Researcher: The target is minus agglutinin from Archangiaceae, possibly a single domain of it: MVDPNAQKQEESEAKPESSGSNRGPPAPLTLERRRPECEPRPVSHLGGDALHDWCADTFPPNYYPGKDVLVDGKRFDALQVGAPVLWEIKTDRFDTYTPFLRNRVISDQVEELRREREIAVACGYGFVVGVSSAAHRTVLLNEEPLLEIVLTGC

The starting design is a 67-residue minibinder: MSIEEAAFRAFLIVLRAMGLDDKEEIRRMFRSKVKEYDIDSPEGLRAFMRKLREWYEDYLEELEEEQ

Predicted complex (target, then binder):
Amino acid sequence: MVDPNAQKQEESEAKPESSGSNRGPPAPLTLERRRPECEPRPVSHLGGDALHDWCADTFPPNYYPGKDVLVDGKRFDALQVGAPVLWEIKTDRFDTYTPFLRNRVISDQVEELRREREIAVACGYGFVVGVSSAAHRTVLLNEEPLLEIVLTGC
Amino acid sequence: MSIEEAAFRAFLIVLRAMGLDDKEEIRRMFRSKVKEYDIDSPEGLRAFMRKLREWYEDYLEELEEEQ
Repeated sequence: MVDPNAQKQEESEAKPESSGSNRGPPAPLTLERRRPECEPRPVSHLGGDALHDWCADTFPPNYYPGKDVLVDGKRFDALQVGAPVLWEIKTDRFDTYTPFLRNRVISDQVEELRREREIAVACGYGFVVGVSSAAHRTVLLNEEPLLEIVLTGC
Repeated sequence: MSIEEAAFRAFLIVLRAMGLDDKEEIRRMFRSKVKEYDIDSPEGLRAFMRKLREWYEDYLEELEEEQ
């Protein structure tokens, strides 16, 4: 005696299995990762600059969309998808600045970027700076040749 | 007026004195400084205001140079 009473069965399209953003964060190099303070901690972007935040999320791209990343107490703009690289995104319209203002902005940015690079490297991350214009990249590299700087156009 | 608003007004005054008259770009630069300096803390605010004073003092020094 069989009583299989199946309800009407609807054909549903099966979901694709691809899922690009579910993986855990990229691991730093093992030797530099021994300190717990080097673990990446996502925190919400500060907001108030939608262009900057959009650039930080889309250009690397950011492993934590909508989030900055704290590493060893320092805030970075993104952790790159697929590689242990921390990003600082600068959207300054540097080409519109006077020479005096460029000098002050660069002096301040170089101080910040040196500290960020030191922390990133000490924790086993790469460190990349994104800038909007070639002039901005050139001046930063003249001051600190160790930086890796790419043009984002944002 | 909040502390952030007061810091922005100081920043705006100085940047305009130094020749940048684009308020929207000044606001975006200020947002970057808020991120870098943590101006909600007393220590961060002091560091920001000190840097801003240094910019202004350097600007005045440049104006004093003669052709």

Where does it sit?

Modeller: Its three helices gather around target Y97, F100, L101 and V105, a largely nonpolar patch. Binder helix 2 also reaches target D49 and R93 in loops and D77 and E88 in strands, while helix 3 meets target R104 and D108. These structures and the binding effects that follow are plausible, but computed rather than measured.

Researcher: Were the binder to carry E25K+E62L, how would it fare?

Modeller: It is predicted to fare far worse than the start, which stays the working design. Binder E25 hydrogen-bonds to target Y97 and the R93 backbone. K25 bonds to target T96 instead, and binder D22 loses its salt bridge to R93. L62 still touches target F100. A positive charge near R93 may be the trouble, though the edits are not separated.

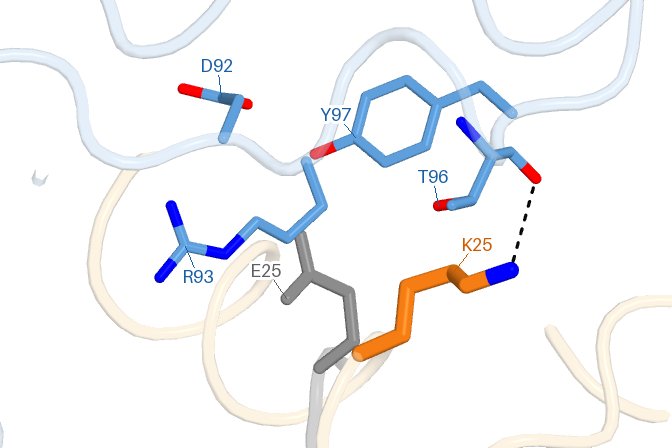
E25K near target R93, T96 and Y97, with the old side chain gray, the new one orange and target residues blue. Each close-up shows one of several predicted models, with close polar atoms joined by dashes; the text goes by what most predictions agree on, which may be fewer bonds.

Researcher: Is R28K+R31P expected to weaken the interaction?

Modeller: Yes, the modelled interaction weakens. K28 keeps the salt bridge to target D49, but the binder shifts, and position 31 leaves the target's G47 to D49 loop for Q109 and E112. Proline lacks a backbone amide hydrogen, so it may distort helix 2.

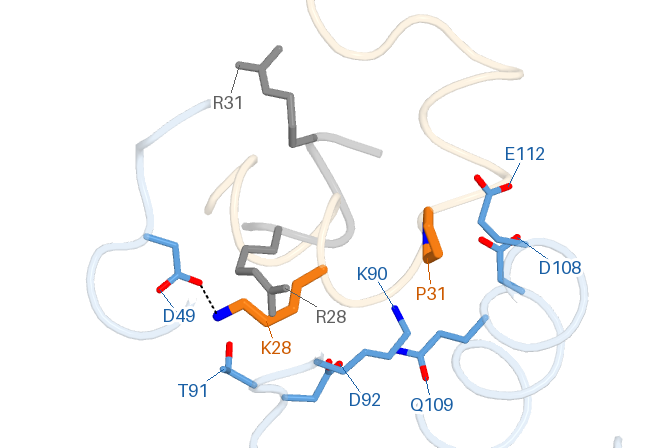
R28K+R31P, with the old binder laid onto the new pose, near target D49, D92, Q109 and E112.

Researcher: Would M18L+R28W be predicted to bind more weakly or more strongly?

Modeller: More weakly, by the prediction. L18 rests against target F100 as methionine does. W28 lies against target L51 and R93 and hydrogen-bonds to the T91 backbone, but gives up the D49 salt bridge. Binder D22 and E25 also lose hold of R93, suggesting that the bulky ring disturbs this polar network.

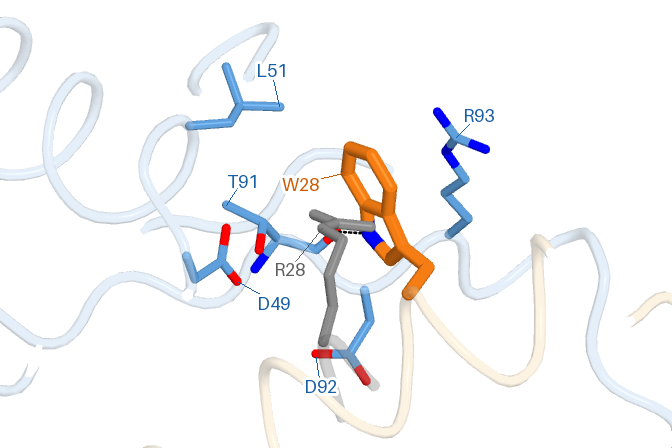
R28W among target D49, L51, T91 and R93.

Researcher: If G19Y+K35Q went in, would the modelled complex be more or less stable?

Modeller: Much less stable, as computed. Y19 gains contact with target L101. However, binder K35 forms salt bridges with target D77 and E88, and neutral Q35 replaces them with a hydrogen bond to D77. The lost charge is a plausible cause, as is removing a flexible loop glycine.

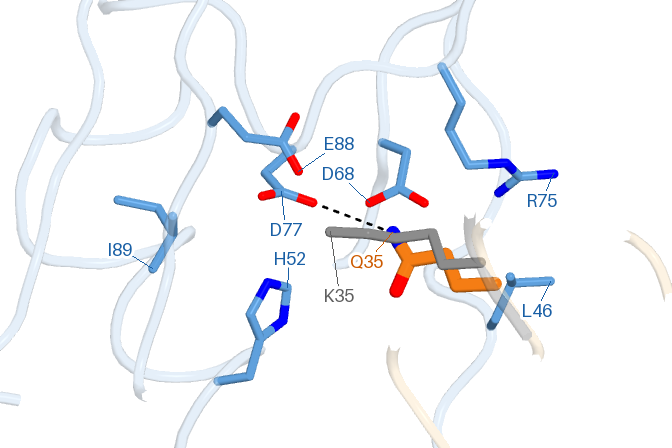
K35Q near target L46, R75, D77 and E88.

Researcher: How would E36L+D40E fare against the working design?

Modeller: It is predicted to be about on par, so neither edit is kept. L36 still touches target E112 and removes a negative charge near D108 and E112, yet the pair shows no clear benefit. Binder position 40 has no lasting target contact in either form.

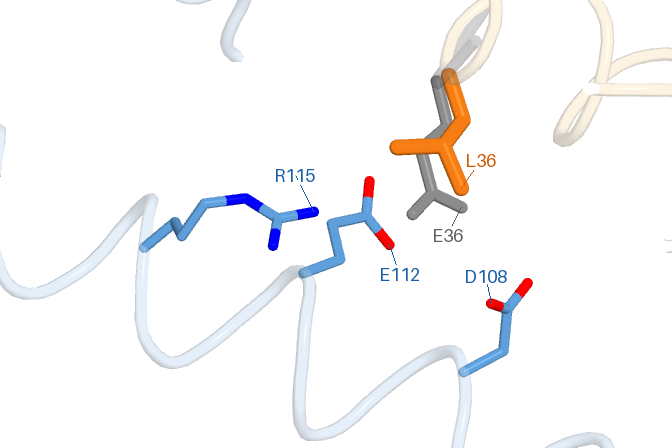
E36L beside target D108, E112 and R115.

Researcher: Does D22E+M29L weaken the predicted interaction?

Modeller: Yes, it is computed to weaken greatly. Binder D22 forms a salt bridge with target R93, which the longer E22 fails to keep. Position 29 moves from target Y97 to V105. Each edit preserves its chemical class, so side-chain length and shape seem to matter here.

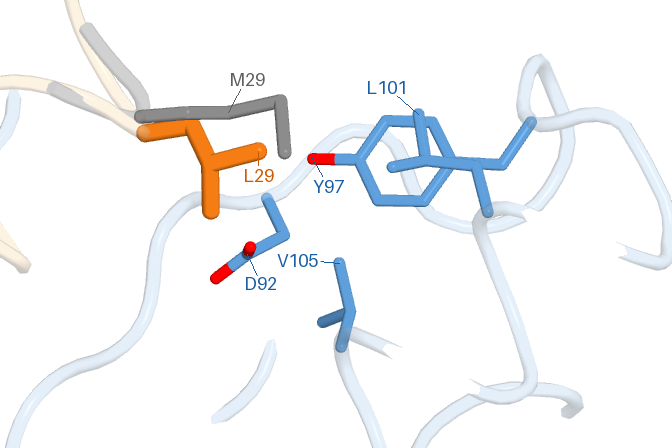
M29L among target Y97, L101 and V105.

Researcher: Would P42L+E62Y be expected to bind more weakly or more strongly?

Modeller: More strongly, by the prediction, and it becomes the working design. Binder position 42 has no settled contact with the target before or after. Y62 lies against target F100, as E62 does, and an aromatic ring probably suits that nonpolar partner better than a carboxylate. L42 could also help indirectly, through helix 3.

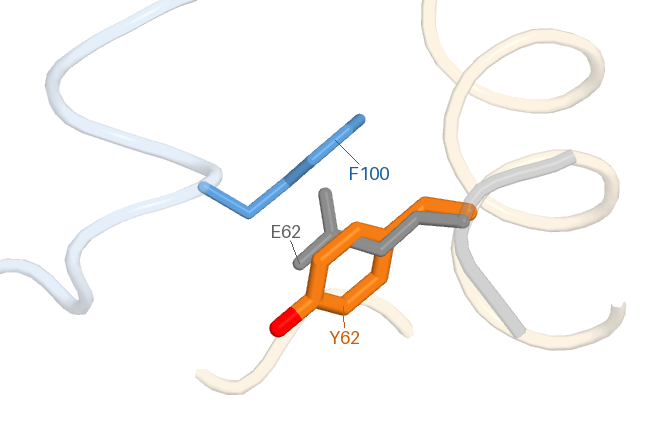
E62Y beside target F100.

Researcher: If D22E+Y59E went into that design, would the modelled complex be more or less stable?

Modeller: Far less stable, as computed. Binder D22 now only grazes target R93, and E22 loses even that. E59 still touches target F100, but puts a charge where a ring was, probably a poor match. D22E appears in both this step and an earlier large loss, so it may share the blame.

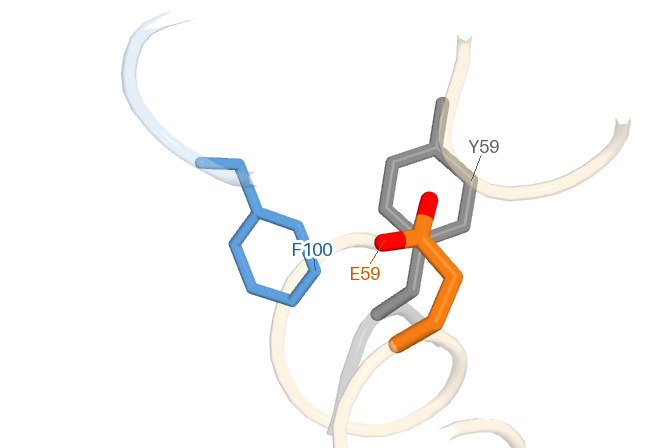
Y59E beside target F100.

Researcher: Were the binder to carry R28Q+V34Y, how would it fare?

Modeller: Worse than the working design, the prediction says. Q28 stays against target D49 but has no positive charge to complement it. Binder V34 brushes target L46, whereas Y34 finds no regular partner. Binder E25 gains a salt bridge to target R93, so the contacts explain this loss only in part.

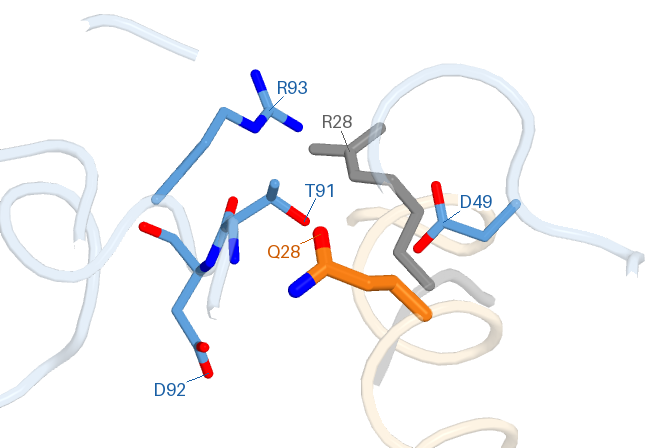
R28Q near target D49, T91, D92 and R93.

Researcher: Is G19I+E25I expected to weaken the interaction?

Modeller: Yes, the prediction is far worse, and the binder cannot be placed reliably, so there are no new contacts to read. Isoleucine cannot make the side-chain hydrogen bonds that binder E25 offers target R93 and Y97, and it may strain the loop at position 19. Either could contribute.

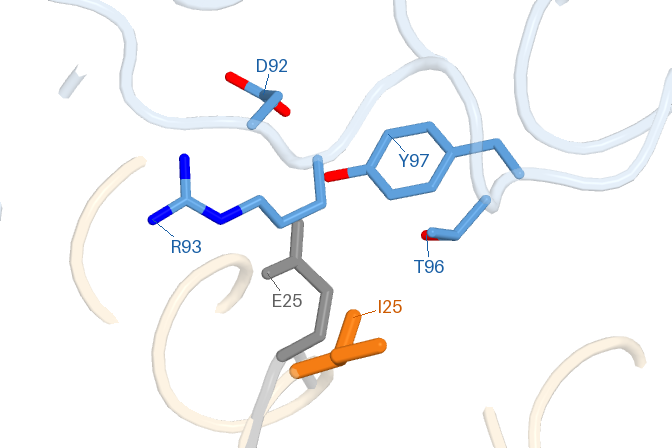
E25I with target D92, R93, T96 and Y97.

Researcher: Would R28K+K51R be predicted to bind more weakly or more strongly?

Modeller: Probably neither; computed binding is roughly equal, and the working design stays. K28 remains against target D49 and adds a hydrogen bond to the T91 backbone. Binder R51 retains the salt bridge to target D108 but sits near the positive R104. Keeping the charges may explain the small effect.

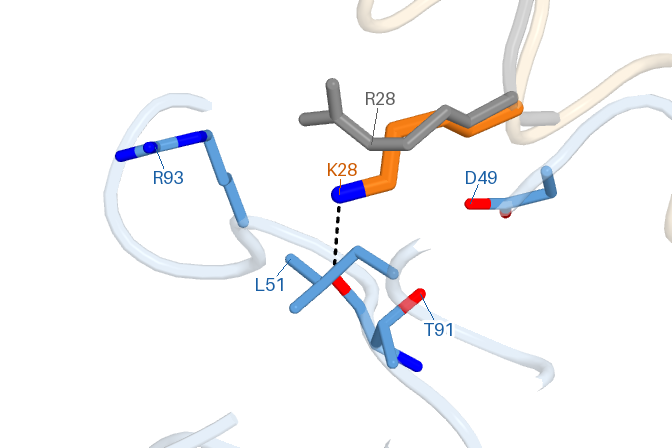
R28K near target D49, L51, T91 and R93.

Researcher: If E36Y+K51R went in, would the modelled complex be more or less stable?

Modeller: More stable, as predicted, and both edits join the working design. Binder E36 sits near the like charge of target E112. Y36 instead rests on target E112 and E116 and hydrogen-bonds to E88 and E116. Binder R51 again pairs with target D108. Since K51R brings no clear gain alongside R28K, tyrosine is the likelier contributor, though this step does not isolate it.

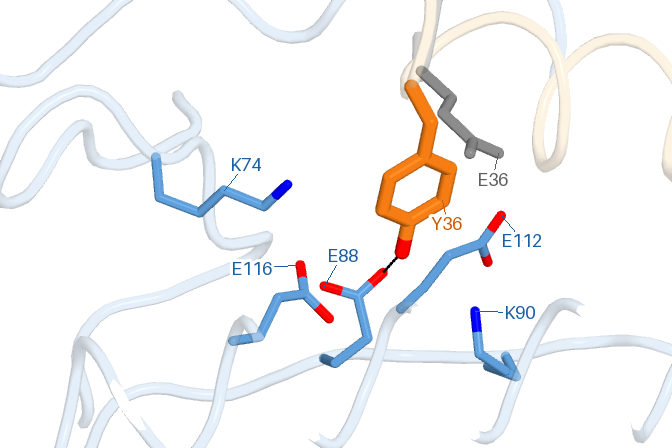
E36Y among target E88, K90, E112 and E116.

Researcher: How would K35H+R51Q fare against that design?

Modeller: Far worse, by the prediction. H35 touches target L46 but loses the salt bridges to D77 and E88. Q51 gives up target D108 and only skims R104, and binder Y36 loses its hydrogen bonds too. Histidine is shorter than lysine and mostly neutral, so this step probably leaves these acidic groups short of positive partners.

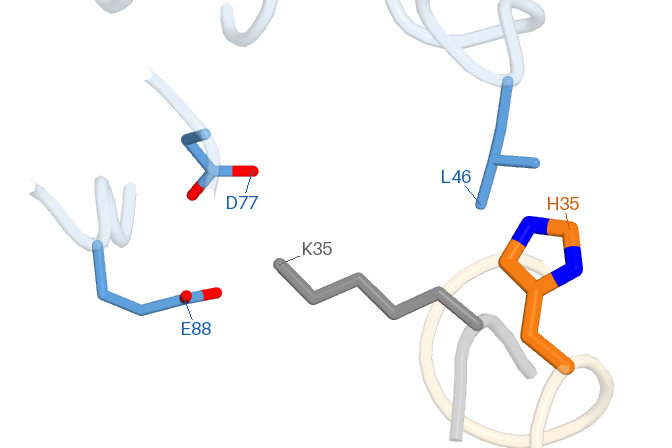
K35H near target L46, D77 and E88.

Researcher: Does Y36L+D58E weaken the predicted interaction?

Modeller: Yes, it is computed to weaken. L36 stays against target E112 but cannot hydrogen-bond to E88 or E116. E58 preserves the contact with target F100 and the salt bridge to R104. That points toward the lost tyrosine, and fits the earlier step in which leucine at 36 shows no advantage over glutamate.

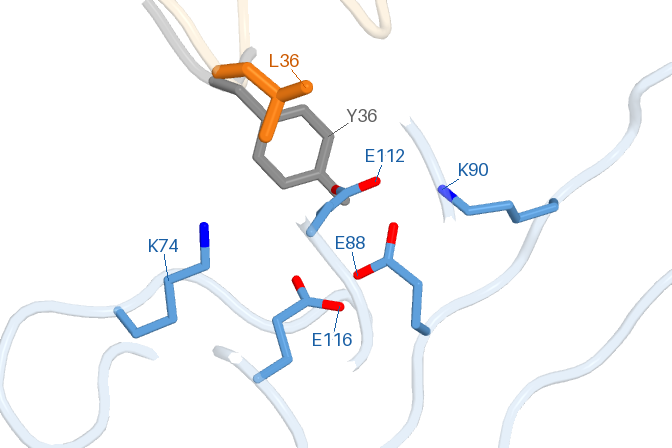
Y36L among target E88, K90, E112 and E116.

Researcher: Would R51Q+Y59F be expected to bind more weakly or more strongly?

Modeller: Much more weakly, as modelled. Q51 trades the salt bridge with target D108 for a hydrogen bond, F59 stays on target F100, and binder Y36 loses its bond to target E116. Both steps containing R51Q fare badly, which suggests the charge matters, although the missing hydroxyl at 59 could count too.

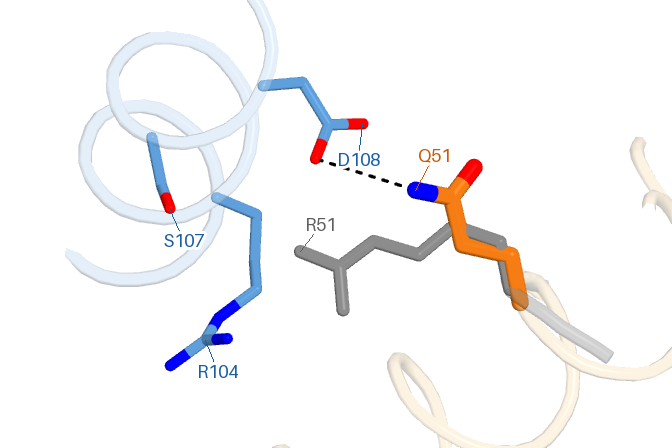
R51Q near target R104, S107 and D108.

Researcher: If L15I+M18L went in, would the modelled complex be more or less stable?

Modeller: More stable, as computed, and both edits are kept. I15 stays on target L101, and L18 stays on F100 while its backbone gains a hydrogen bond to target T98. Binder L20 now meets target Y97, and binder W55 meets L101, suggesting a closer fit across the patch. M18L also belongs to the losing pair with R28W, so it cannot take the credit alone.

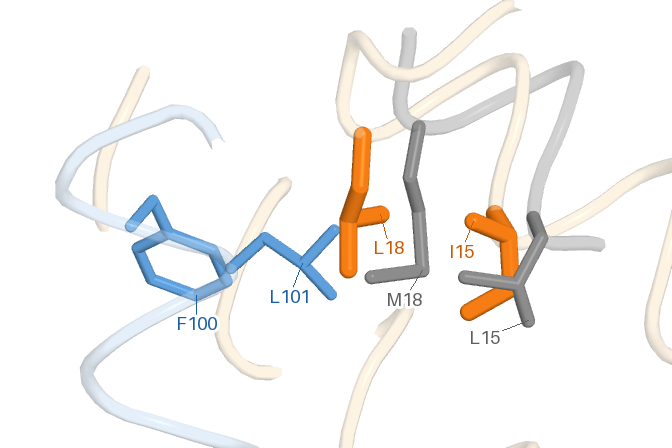
L15I+M18L beside target F100 and L101.

Researcher: Which design is best overall?

Modeller: The one carrying L15I+M18L+E36Y+P42L+K51R+E62Y. It is predicted to bind far better than the start, with a confidently modelled interface: MSIEEAAFRAFLIVIRALGLDDKEEIRRMFRSKVKYYDIDSLEGLRAFMRRLREWYEDYLEYLEEEQ

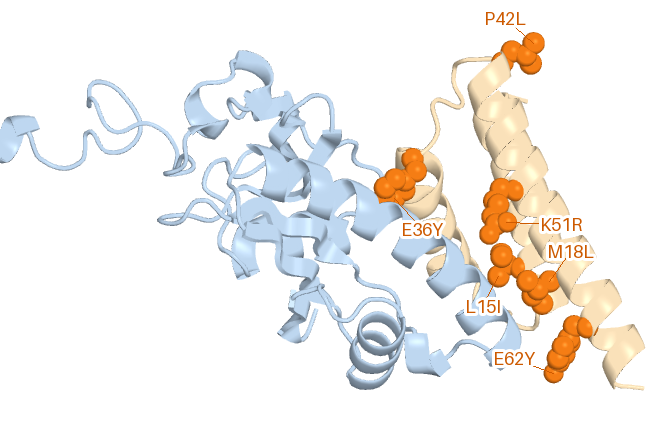
The whole final complex, with the target pale blue, the binder pale orange and side chains that differ from the start as orange spheres.

Researcher: What does this target want from a binder?

Modeller: The predictions favor nonpolar and aromatic cover over target Y97, F100, L101 and V105. Binder I15, L18, L20 and M29 supply the aliphatic part, W55 spans target L101 to D108, and Y59 and Y62 meet F100.

Around that patch, they favor matched polar groups: lysine at binder 35 for target D77 and E88, a positive side chain at 28 for target D49, and another at 51, alongside binder K33, for target D108. Binder D22 and E25 engage target R93, and binder D58 pairs with target R104. At 36 they favor tyrosine, which can both rest on and hydrogen-bond to the target's glutamates.

They disfavor designs that neutralize binder 28, 35 or 51, replace E25, lengthen D22, put bulk at G19, place an acid at 59 or introduce proline into helix 2. Because every edit comes paired with another, these preferences for single positions remain inferences.